User: The target is a bacterial ADP-ribose pyrophosphatase: MSRIYPTQPIPAVGAVVFKDRSVLLVRRSQPPNQGLWAIPGGRIRLGETLRMAAEREIWEETGVRVLARHPIYIFDVIDRDEEGRVRYHYVITDLLADYLAGSPTAGDDALEARWITSEELDSLPMSEETMKLLRGKPPEDGFPAGWR
The starting design is a 72-residue minibinder: DDEDDDIGDPYTSYDLIGIAEEIRANEDDPASLERIIARLQRMYHRSRSPRIKRMIARLIKEAAEFLEAARQ
Where do they meet?

Model: The site centres on the target helix carrying M52, R56, W59 and E60, with charged target residues around it, including R43, R45, E48, R65, D108 and D109. The binder approaches with helices 1 and 3 and an acidic N-terminal loop. Every structure here, and every gain, loss or tie, is a computational estimate rather than a measurement. Each candidate is made from the working design, the best so far, and compared with it.

User: Would the D2K candidate bind less well than the starting design?

Model: No, it is predicted to bind about as well. In the binder's loop, lysine turns a like-charge encounter with target D109 into a salt bridge. That may count for little on a flexible, exposed terminus. D2 stays.

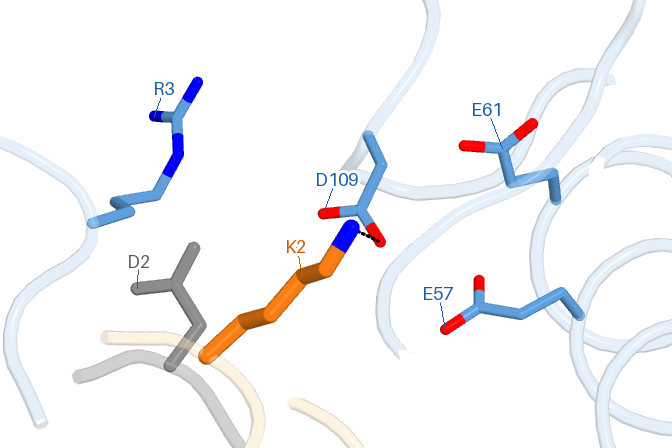
D2K, with the old side chain gray, the new one orange, and target R3, E57, E61 and D109 blue. Here and below, any dashes link polar atoms that lie close in one sampled model; the text counts only contacts that most of the models share.

User: Which better describes S13I with Y14E: a stronger binder or a weaker one?

Model: A far weaker one, by prediction. On binder helix 1, S13 hydrogen-bonds to target E60, Y14 hydrogen-bonds to target E48 and the M52 backbone, and both rest against target R56. The candidate cannot be placed reliably. Losing both hydroxyls and bringing an acid near E48 could each hurt. Neither substitution is kept.

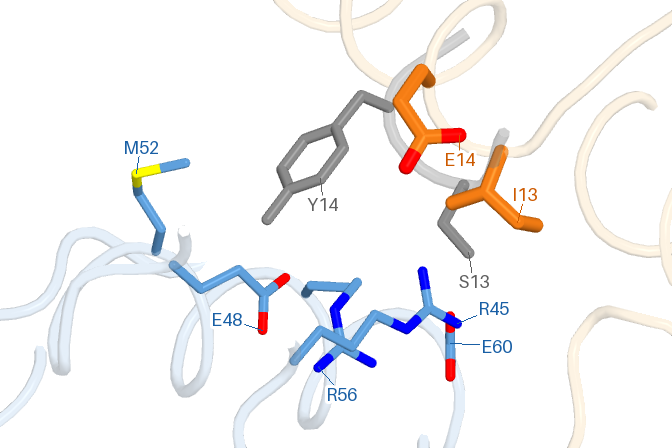
S13I and Y14E, with target R45, E48, M52, R56 and E60.

User: After E3Q, does the binder attach better than before?

Model: No, its modelled binding is about as before. This loop position gives up a salt bridge with target R43 but escapes the like charge of target E57, and glutamine leans on target R45. The effects may offset each other. E3 stays.

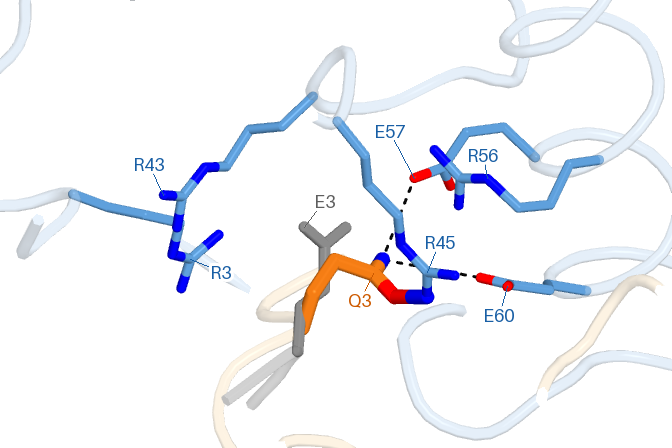
E3Q, with target R43, R45 and E57.

User: Would Y14M alone bind less well than the working design?

Model: Yes, far less well in the prediction, so Y14 stays. No dependable binding arrangement emerges. Methionine lacks the ring that lies against target R56 and the hydroxyl for hydrogen bonding, which suggests that hydrophobicity alone is insufficient here.

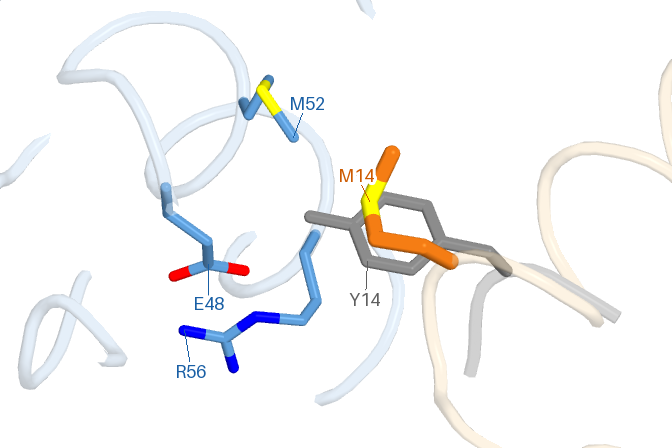
Y14M, with target E48, M52 and R56.

User: Is Y14A with M55R a stronger binder or a weaker one?

Model: A far weaker one, as computed, and it is dropped. Its position on the target is uncertain. Alanine removes the tyrosine's ring and hydroxyl, while arginine puts a charge where M55, on binder helix 3, nestles against target W59 and E60. Losing Y14 may be explanation enough.

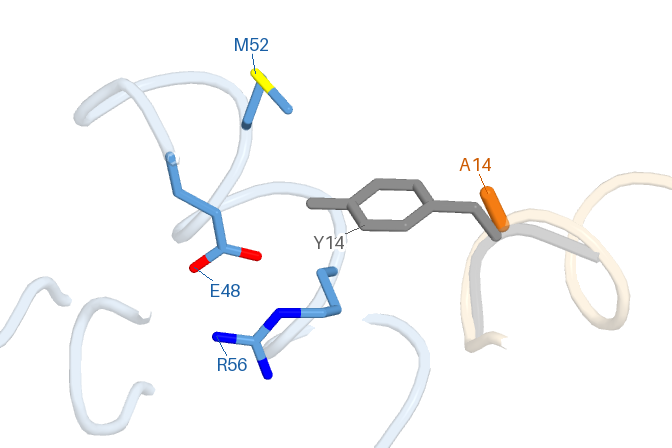
Y14A, overlaid on the earlier design's pose, with target E48, M52 and R56.

User: Does the binder attach better after E3S and R58Y?

Model: No, it is predicted to attach far less well, with no settled placement, and neither is kept. Serine cannot form E3's salt bridge with target R43. On binder helix 3, R58 hydrogen-bonds to the backbone of target W59 and E60, near a helix end where carbonyls suit arginine. Since E3Q is tolerated, R58Y is the likelier cause.

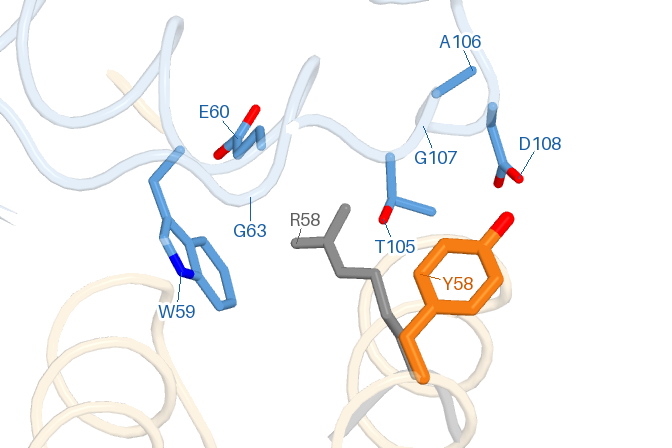
R58Y, overlaid on the earlier design's pose, with target W59, E60, G63 and D108.

User: Would I17F bind less well than the working design?

Model: Yes, predicted binding is far poorer, so I17 stays. On binder helix 1, isoleucine fits against target W59 and R65. A rigid ring may be too bulky for that space, though there is no trustworthy structure of the candidate to show a clash.

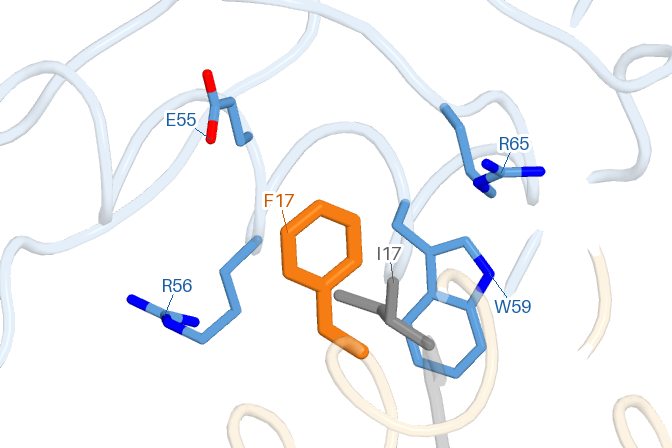
I17F, with target E55, R56, W59 and R65.

User: Which describes D2Y with R58L: stronger or weaker?

Model: Far weaker, by prediction, and it is set aside. Tyrosine removes a like charge near target D109, but leucine cannot reproduce R58's hydrogen bonds to the target backbone, and the complex is poorly defined. Suspicion again falls on losing R58, although neither pair isolates it.

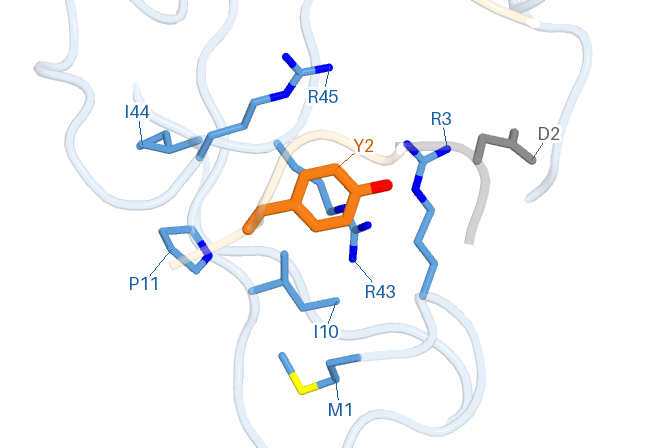
D2Y, overlaid on the earlier design's pose, with target R3, R43 and R45.

User: After E21D, does the binder attach better?

Model: Yes, it is predicted to attach far better, and E21D enters the working design. Both acids, on binder helix 1, form a salt bridge with target R65. Elsewhere, binder A20 gains contact with target W59, while binder R51 loses its bridge to target D109. The shorter acid may let the helix sit closer, but the contacts do not fully explain so large a gain.

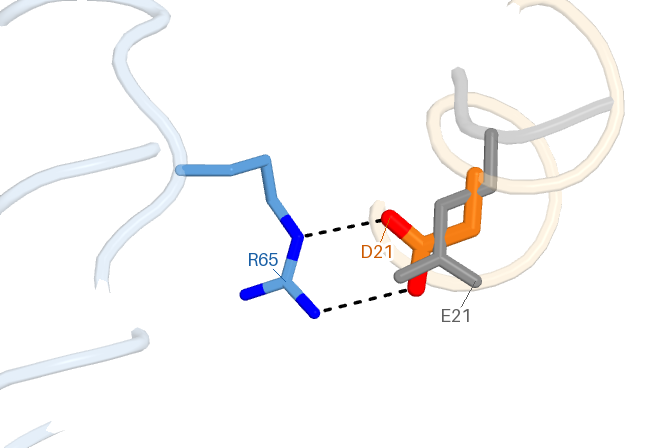
E21D, with target R65.

User: Would adding D1I and E3D make it bind less well?

Model: No, about as well, as modelled. Isoleucine loses D1's salt bridge with target R3, sheds repulsion from target E57, E60 and D109, and keeps a backbone hydrogen bond to D109. Binder D3 pairs with target R45, as E3 does in the working design. The trade appears even, and neither is carried forward.

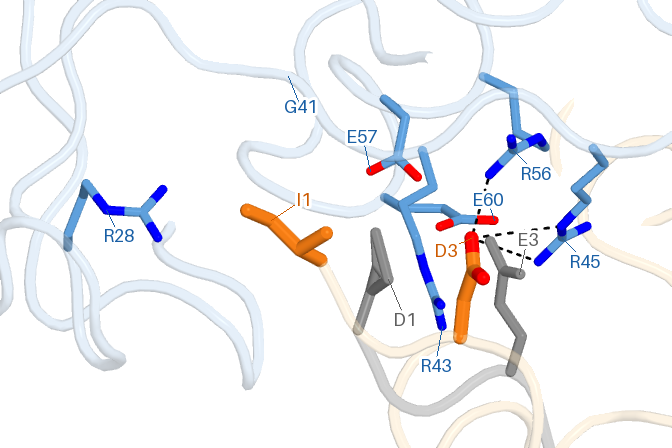
D1I and E3D, with target R43, R45, E57 and E60.

User: Is D1P with R51M stronger or weaker than the working design?

Model: Far weaker in the prediction, with no reliable fit, so both are dropped. Proline removes D1's charge and constrains the terminus. Methionine removes the salt bridge between R51, on binder helix 3, and target E60. As position 1 accepts isoleucine, that lost bridge is the more plausible cause.

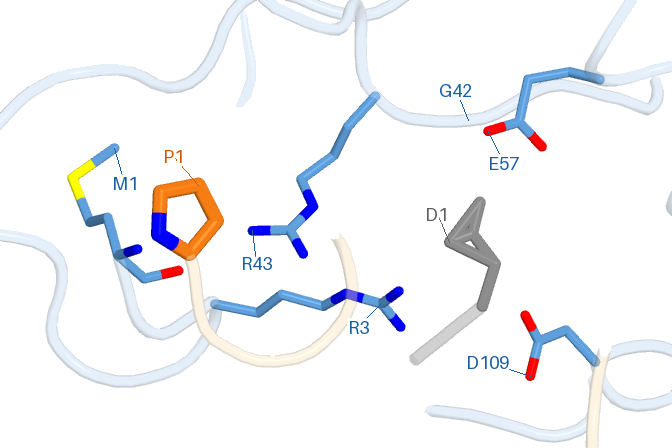
D1P, overlaid on the earlier design's pose, with target R3, R43, E57 and D109.

User: Does the binder attach better after D1K and L16F?

Model: No, computed binding is far weaker, and neither is kept. Lysine loses D1's links to target R3 and D109 and only grazes target R43, while binder D6 loses its bridge to target R45. On binder helix 1, F16 meets target W59 as leucine does. A displaced loop or a crowding ring could be responsible.

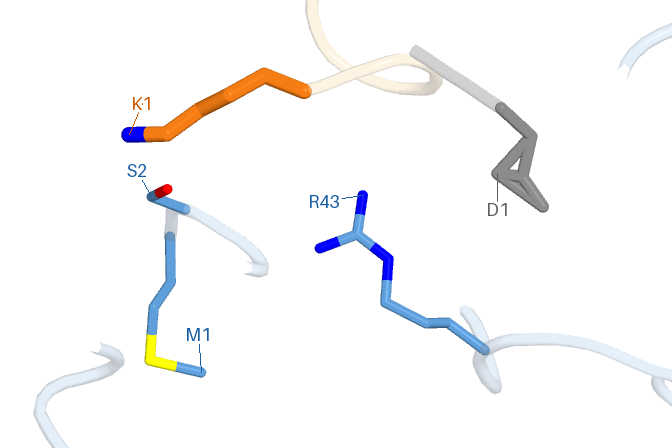
D1K, with the old binder overlaid on the new pose, beside target M1, S2 and R43.

User: Would I17M with M55L bind less well?

Model: No, it is predicted to bind better, and both join D21 in the working design. Binder M17 retains isoleucine's contacts with target R56, W59 and R65 and also reaches E55. Binder L55 covers target W59 and E60 as methionine does. Binder Y14 gains packing against target M52, while binder A20 leaves W59. A flexible chain at 17 may follow the surface better, but the credit belongs to the pair.

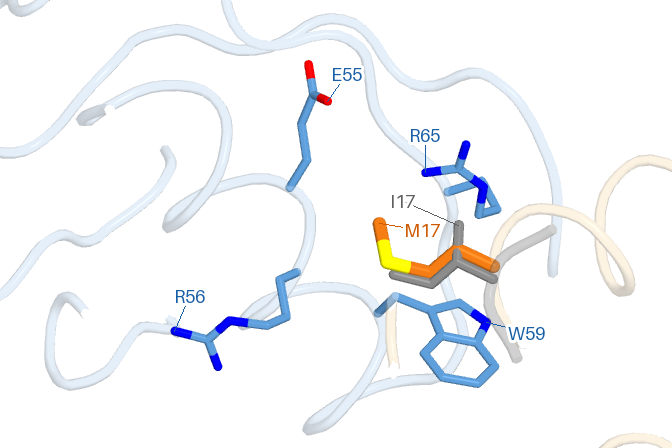
I17M, with target E55, R56, W59 and R65.

User: Which better describes E3L: stronger or weaker?

Model: Neither; predicted binding is equivalent. Leucine loses the salt bridge with target R43 but still lies against target R45, suggesting that the bridge is dispensable. E3 stays.

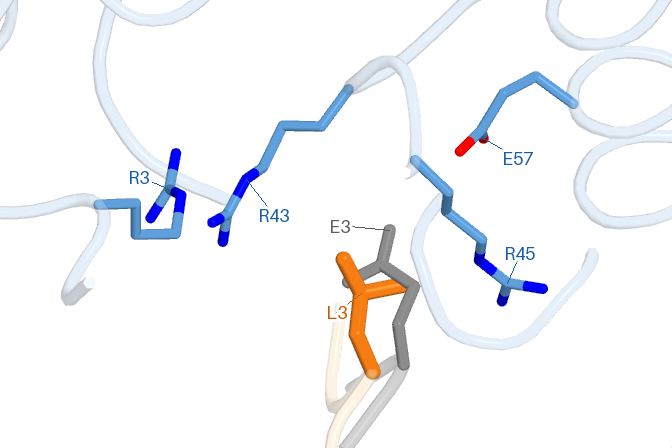
E3L, with target R3, R43, R45 and E57.

User: After E3D alone, does the binder attach better?

Model: No, it is expected to attach about as before. Aspartate bridges to target R45 as well as R43, while binder D1 gains a bridge to R43 and loses backbone hydrogen bonds to target R3 and D109. The loop seems to swap partners without net benefit, so E3 remains.

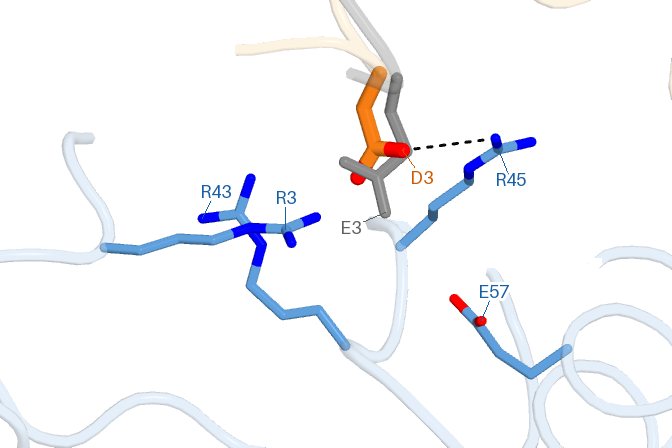
E3D, with target R3, R43, R45 and E57.

User: Would S32A bind less well than the working design?

Model: No, about as well, by prediction. Position 32 is on binder helix 2, where neither residue makes lasting contact with the target. Binder D1 loses its backbone hydrogen bonds here too, at no apparent cost. S32 stays.

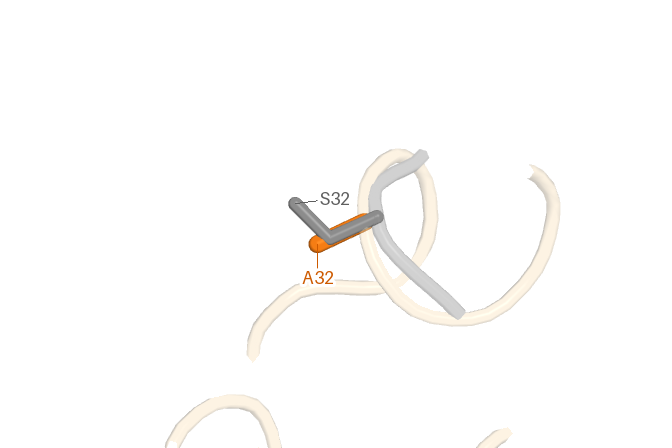
S32A, with no target residue near enough to be drawn.

User: Is M17R with L59F a stronger binder or a weaker one?

Model: A far weaker one, as modelled, and it is dropped. Binder M17 and L59, the latter on helix 3, both press against target W59. Arginine could be repelled by target R56 and R65, and phenylalanine could crowd W59, but the candidate's placement is too uncertain to tell.

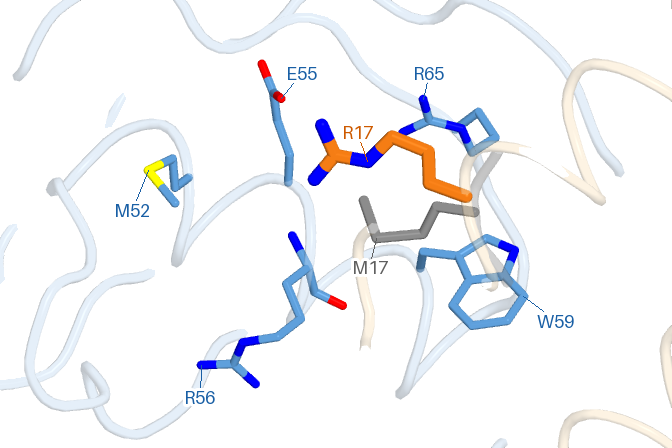
M17R, overlaid on the earlier design's pose, with target E55, R56, W59 and R65.

User: Does the binder attach better after S13I and D21E?

Model: No, it is predicted to attach less well, and neither is kept. Isoleucine touches target R56 and W59 but loses serine's hydrogen bond to target E60. Binder E21 still pairs with target R65, yet it reverses a favorable substitution, so the decline cannot be pinned on S13I.

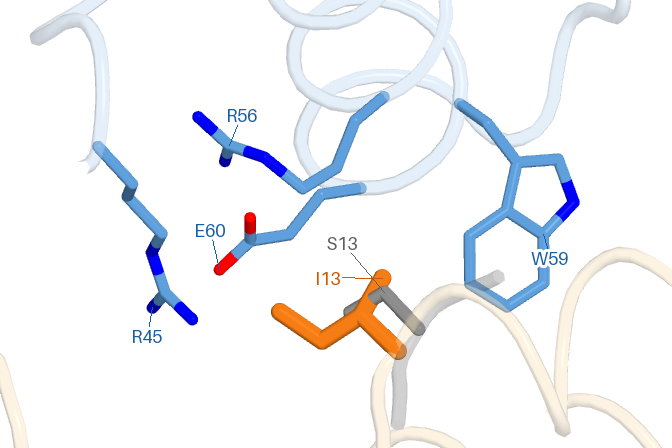
S13I, with target R45, R56, W59 and E60.

User: Which design ranks highest overall?

Model: The one carrying I17M, E21D and M55L, predicted to bind far better than the start: DDEDDDIGDPYTSYDLMGIADEIRANEDDPASLERIIARLQRMYHRSRSPRIKRLIARLIKEAAEFLEAARQ

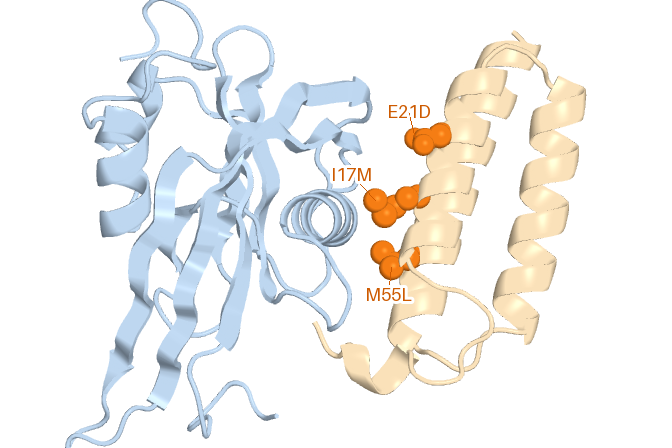
The whole final complex, with the target pale blue, the binder pale orange, and side chains that differ from the start as orange spheres.

User: What does this target want from a binder?

Model: The predictions favor aliphatic side chains around target W59, supplied by binder L16, M17, L55 and L59. They disfavor phenylalanine at 17. Candidates with phenylalanine at 16 or 59, or arginine at 17 or 55, also fare badly, though each carries a second substitution.

Around that patch, they favor tyrosine at binder position 14, facing target E48, M52 and R56, and aspartate over glutamate at 21, facing target R65. Paired substitutions suggest, less firmly, keeping binder S13 and R51 for the side chain of target E60, and binder R58 for the backbone of target W59 and E60.

The binder's first three positions accept several substitutions, and extra salt bridges there bring no predicted gain. Above all, the predictions favor a close fit around target W59, without added rings or positive charge, and with the surrounding hydrogen bonds intact.